Refining a minibinder against a Chitinibacteraceae repressor

The target is a transcriptional repressor from Chitinibacteraceae, or possibly one domain of it. The binding site is mostly helical, with exposed prolines and tyrosines flanked by charged side chains.

Target sequence: MMSDHDVQSALTEVESICKQKSIQLTPIRKLAFSLLLTAPNGLKAYELLDKIKLQKSSATPPTAYRALDFLLEHGFAHKISKLNTFVACKHLCHHADTPSFLLICPCCQNVTEYDNESMNHSLIDALAASGFRLMEKEIEITATCPGCLTLGR

The starting design is an 88-residue minibinder that meets the site with its second, third and fourth helices: SRKMRQGAEAVIRIFADNPDKTPEESWALVEKRFGELNAERVARGLAAFTKRQIAELSLIAWEAKSKFPPSSPEFRRFVLRKTREHLG

Predicted starting complex, target first:
Amino acid sequence: MMSDHDVQSALTEVESICKQKSIQLTPIRKLAFSLLLTAPNGLKAYELLDKIKLQKSSATPPTAYRALDFLLEHGFAHKISKLNTFVACKHLCHHADTPSFLLICPCCQNVTEYDNESMNHSLIDALAASGFRLMEKEIEITATCPGCLTLGR
Amino acid sequence: SRKMRQGAEAVIRIFADNPDKTPEESWALVEKRFGELNAERVARGLAAFTKRQIAELSLIAWEAKSKFPPSSPEFRRFVLRKTREHLG
Repeated sequence: MMSDHDVQSALTEVESICKQKSIQLTPIRKLAFSLLLTAPNGLKAYELLDKIKLQKSSATPPTAYRALDFLLEHGFAHKISKLNTFVACKHLCHHADTPSFLLICPCCQNVTEYDNESMNHSLIDALAASGFRLMEKEIEITATCPGCLTLGR
Repeated sequence: SRKMRQGAEAVIRIFADNPDKTPEESWALVEKRFGELNAERVARGLAAFTKRQIAELSLIAWEAKSKFPPSSPEFRRFVLRKTREHLG
């Protein structure tokens, strides 16, 4: 659940990051981020386009994919491959050399961004011990959420 | 579906023939080609591509372009796979 205050706080943080990195946060890029942030299950690209059109009726597919490319490039959004959706990043801190875990509930389709430094290091160390280097920046995990487990799902 | 495969092949061809176009120019080419294609389909009694289907195909092709050169077999495979998965 996301309040107007929480949305504005996230937007202010993105603005600060963009200023620090000298990257331009255009009104469309800012709108796209806020739309992803307020969509509880994320948005498909065409759903994002439809929502942008409510405020800018002239928007076209380029409008959406330019915005998505920007958000993904700068770590403001994640692509959820299992759902073919995009979600706003809820941990706008630095993405270290460790992956982000994205927990996807198969019952309700909620996406939870899970950060656990100990688990990240354990995974990286275990793979390295077997001669593998982890290349993924985001790892999707299907896991029933606490709410659905409480309901017996 | 055969319809959505035809749509996917059309966007694949547009992007392969026009790799250096801006996003807006690519979209204009997609709009023009699908206007022609829809006229042909309606004349044959076939369902036209909807505005949503055309937009989704364009979005898939643009995503493919971010990963692969438009003339590559990988680009073609990506667009065909995503179209089948998301549009039928």

All structures and binding changes here come from computational prediction, not from measurement. Each round makes one substitution in the best design so far, and only improvements are carried forward.

Binder Ala55, in helix 3, grazes the target's Leu49 and Pro61. What does A55V do to predicted affinity? It leaves it about the same, so alanine stays. Valine rests against Pro61, but that modest extra contact seems to add little.

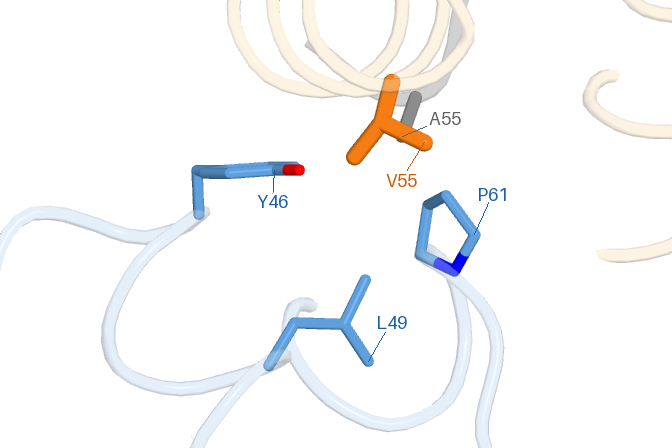
A55V beside target Tyr46, Leu49 and Pro61, with the old side chain gray, the new one orange and target residues blue. In every panel, a dashed line is a polar contact in that particular model; some don't hold up in repeat predictions, and the text doesn't count them.

Binder Glu56, in helix 3, lies against the target's Tyr46. What verdict would you give E56I? Favourable: predicted binding goes up, and the substitution is kept. Isoleucine touches the same tyrosine, and a hydrocarbon side chain probably suits the aromatic ring better than a carboxylate, which is costly to shield from water.

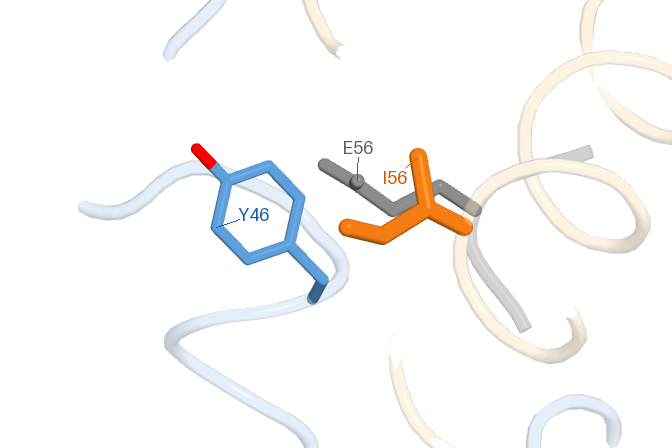
E56I beside target Tyr46.

Binder Glu24, in helix 2, touches the target's Pro62 and forms a salt bridge with its Arg66. Does E24L hurt binding? Yes, predicted binding suffers badly, and glutamate stays. The variant cannot be placed reliably on the target, so its contacts are unknown. Leucine cannot pair with arginine, which suggests that the charge pair helps anchor helix 2.

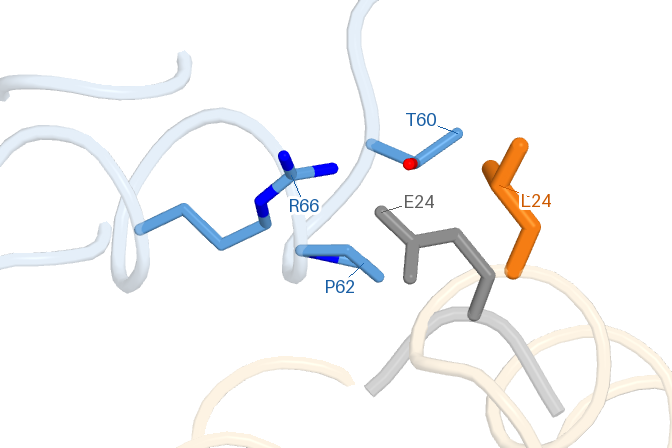
E24L with target Thr60, Pro62 and Arg66.

Binder Glu63, in helix 3, forms a salt bridge with the target's Lys79. Would E63R be expected to raise or lower binding? Lower it, so the substitution is dropped. Arginine pairs with target Asp69 and touches Phe86 and Lys79, but it also brings positive charge close to that lysine. Trading attraction for repulsion apparently outweighs the new contacts.

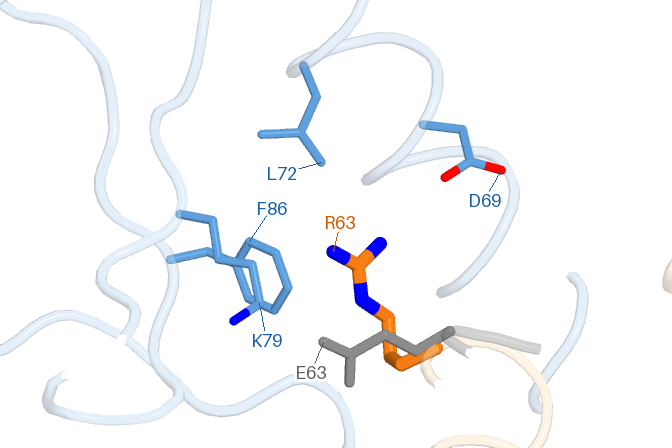
E63R with target Asp69, Leu72, Lys79 and Phe86.

What does E63I, which replaces the same partner of target Lys79 with an uncharged residue, do to predicted affinity? It reduces it, and Glu63 remains. Isoleucine only brushes target Ala45 and Lys79. Elsewhere, binder Lys67 now sits near the like charge of Lys79, and binder Lys82 loses a hydrogen bond to target Asn84. Removing the negative charge seems costly even without reversing it.

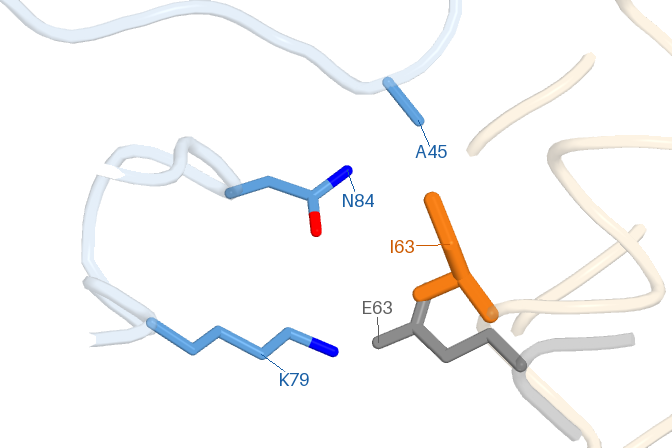
E63I with target Ala45, Lys79 and Asn84.

Binder Glu85, in helix 4, makes glancing contact with the target's Asn84. How would you judge E85V? Neutral: predicted binding is flat, and the substitution is set aside. Valine has no lasting contact with the target, so this position probably contributes little.

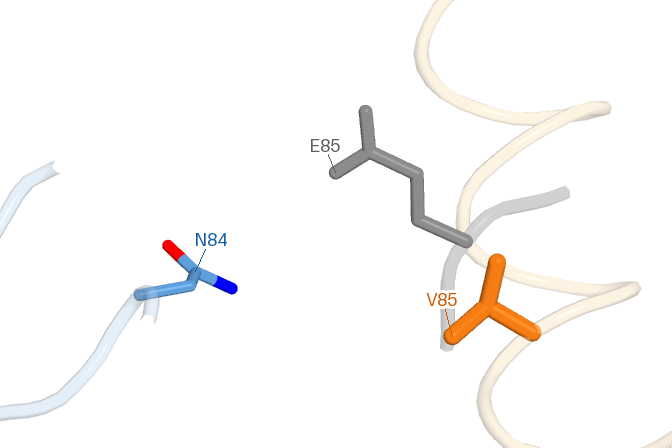
E85V beside target Asn84.

Binder Trp27, in helix 2, covers the target's Thr60, Pro61 and Pro62. Does W27I harm binding? Yes, the predicted loss is large, and tryptophan stays. No dependable bound arrangement emerges for the variant. A small branched side chain probably cannot replace the broad indole ring, a surface well suited to lying against prolines.

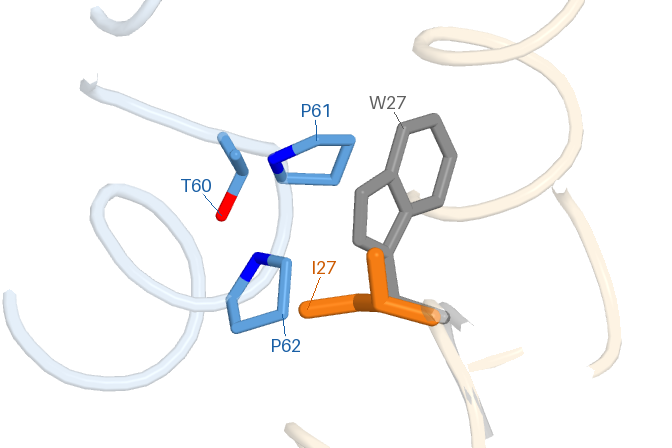
W27I, laid onto the earlier design's pose, with target Thr60, Pro61 and Pro62.

Binder Leu59, in helix 3, sits against the target's Ala45, Tyr46 and Pro61. Would you expect L59F to raise or lower binding? The prediction is a rise, and Phe59 is carried forward. The ring keeps those partners and adds target Leu49, Ala64 and Tyr65, probably filling this hydrophobic patch more completely. The gain comes despite binder Ala55, Lys82 and His86 losing contacts with target Pro61, Asn84 and Lys44, respectively.

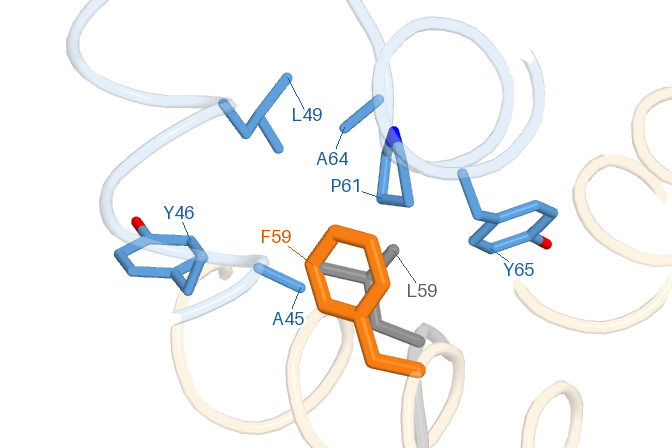
L59F with target Ala45, Tyr46, Leu49, Pro61, Ala64 and Tyr65.

Binder Glu63 still pairs with the target's Lys79. What does E63K do to predicted affinity? It reduces it, so glutamate is retained. The salt bridge gives way to two neighbouring positive charges. Together, the arginine, isoleucine and lysine results suggest a preference for negative charge here.

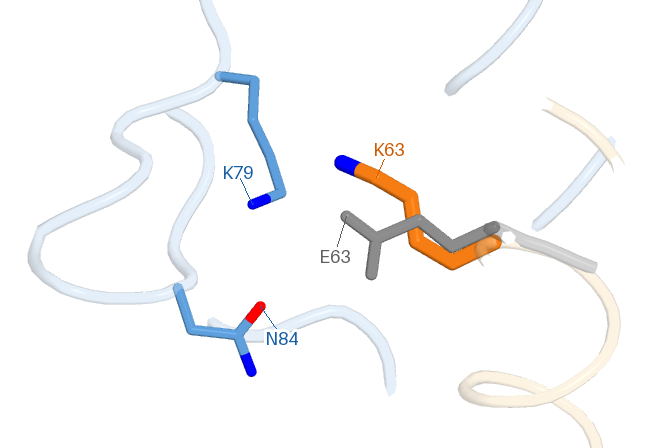
E63K with target Lys79 and Asn84.

Binder Arg52, in helix 3, leans on the target's Tyr46 and forms a salt bridge with its Asp50. What is your verdict on R52Q? Neutral: computed binding hardly moves, and arginine stays. Glutamine loses the bridge and only skims Tyr46. This charge pair may gain little over each partner's interaction with water.

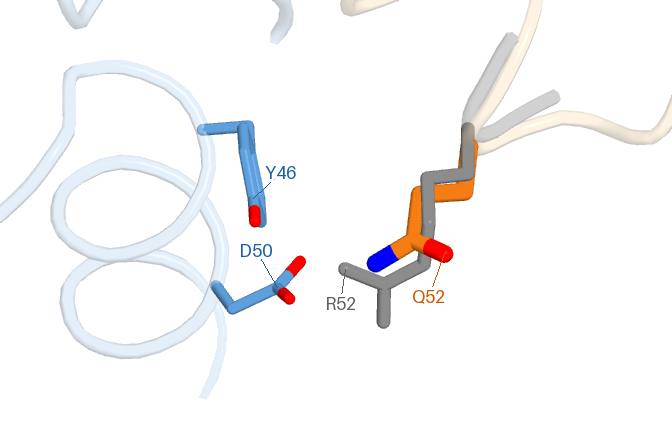
R52Q with target Tyr46 and Asp50.

Binder Ser58, in helix 3, just reaches the target's Tyr65. Does S58W hurt binding? No, it is predicted to help, and it joins the best design so far. Tryptophan spreads across target Pro61, Pro62 and Tyr65, probably burying surface that serine leaves open. Binder His86 regains target Lys44, while binder Phe59 gives up target Ala64 and Tyr65, and binder Glu24 lies less snugly against target Arg66.

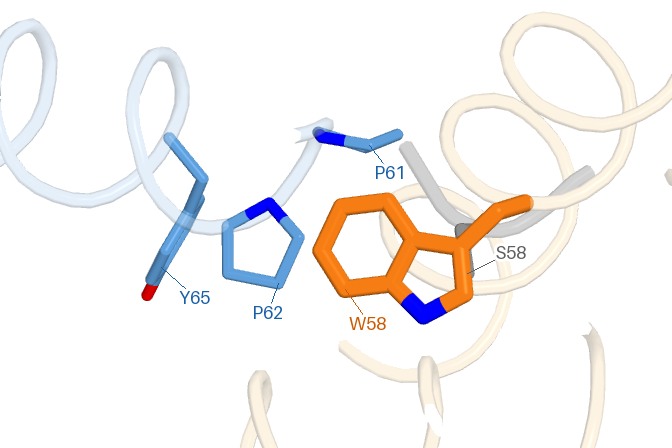
S58W with target Pro61, Pro62 and Tyr65.

Binder Ser66, in helix 3, has no consistent contact with the target. Would S66K be expected to raise or lower binding? Neither, most likely, so serine remains. Lysine grazes target Tyr65 and binder Phe59 recovers target Ala64, but these changes appear too small to matter.

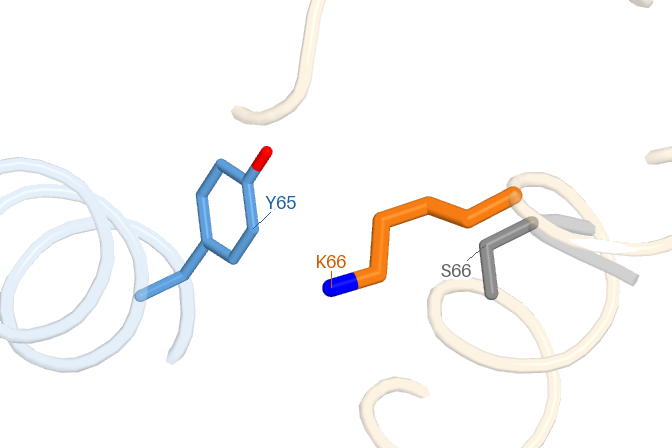
S66K beside target Tyr65.

Binder Leu87, in helix 4, also lacks a regular partner on the target. What does L87F do to predicted affinity? Very little, and leucine stays. Phenylalanine finds no partner either. Binder His86 shifts its packing from target Lys44 to Tyr46, and the bridge from binder Glu63 to target Lys79 disappears. The contacts do not explain why that loss is tolerated, although the negative charge itself remains.

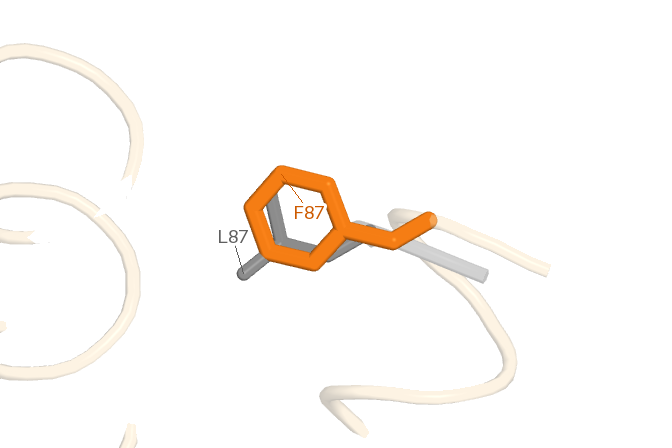
L87F, with no target residue near enough to be drawn.

Binder Trp58 spans the target's Pro61, Pro62 and Tyr65. How would you rate W58Y? Unfavourable: predicted binding goes down, and tryptophan is retained. Tyrosine holds both prolines but loses Tyr65, while binder Pro23 and Trp27 lose target Pro62 and Thr60, respectively. The larger ring system seems necessary to cover the whole patch.

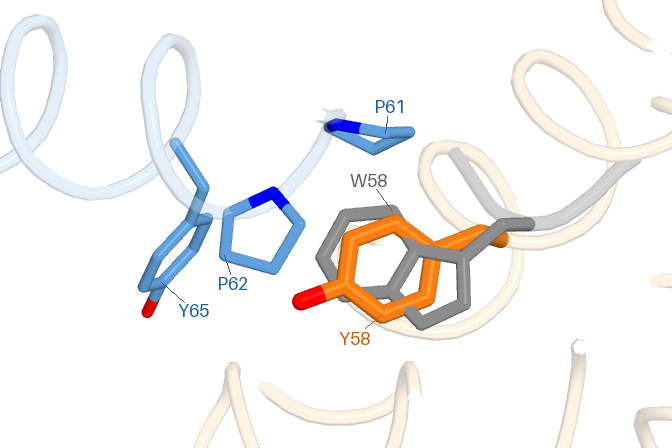
W58Y with target Pro61, Pro62 and Tyr65.

Binder Ala55 lightly touches the target's Leu49 and Pro61. Does A55K weaken binding? Yes, predicted binding falls sharply, and alanine stays. Lysine makes the same faint contacts, and binder Trp27 loses target Thr60, which hardly explains so large a drop. Since valine is tolerated, the likely trouble is a long, charged side chain beside a nonpolar patch.

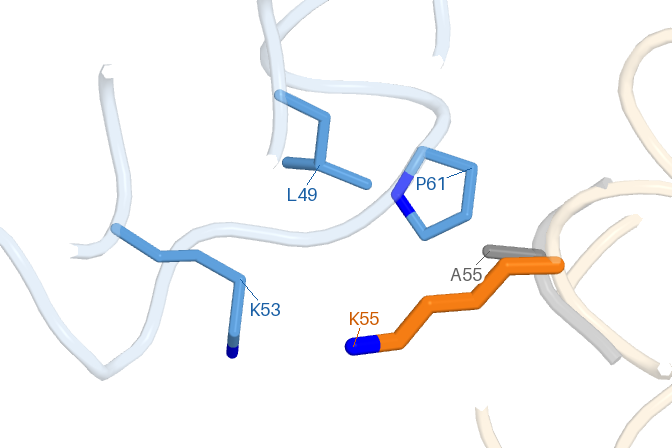
A55K with target Leu49, Lys53 and Pro61.

The best design overall carries E56I, L59F and S58W. Its interface is modelled with confidence, and it is predicted to bind far better than the starting design.

Final sequence: SRKMRQGAEAVIRIFADNPDKTPEESWALVEKRFGELNAERVARGLAAFTKRQIAILWFIAWEAKSKFPPSSPEFRRFVLRKTREHLG

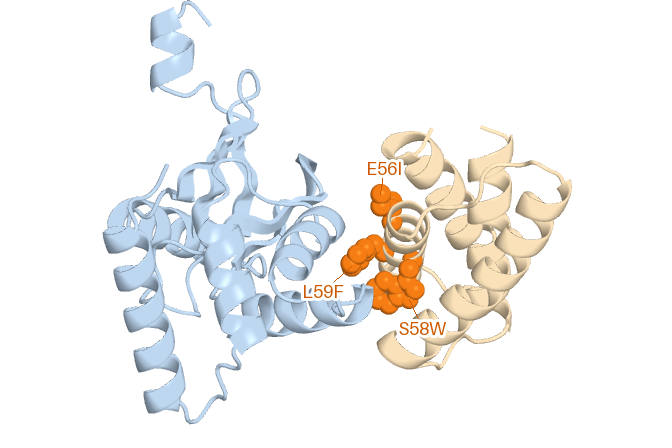
The final complex, with the target pale blue, the binder pale orange and the side chains that differ from the start as orange spheres.

The predictions favour a binder that covers this target's prolines and tyrosines with large nonpolar side chains. On the binder, that means Trp27 over target Thr60, Pro61 and Pro62, Trp58 across both prolines and target Tyr65, Phe59 against target Ala45, Tyr46, Leu49 and Pro61, and Ile56 on target Tyr46. Binder Pro23, Trp62 and His86 also touch the target, but their importance is untested.

Around that core, the predictions favour glutamate at binder positions 24 and 63, facing target Arg66 and Lys79. The bridge made by binder Arg52 appears dispensable, and positions 66, 85 and 87 are indifferent to the substitutions tried. Position 55 is best kept small and nonpolar. The changes to avoid are shrinking Trp27 or Trp58, removing the negative charge at 24 or 63, and placing lysine at 55.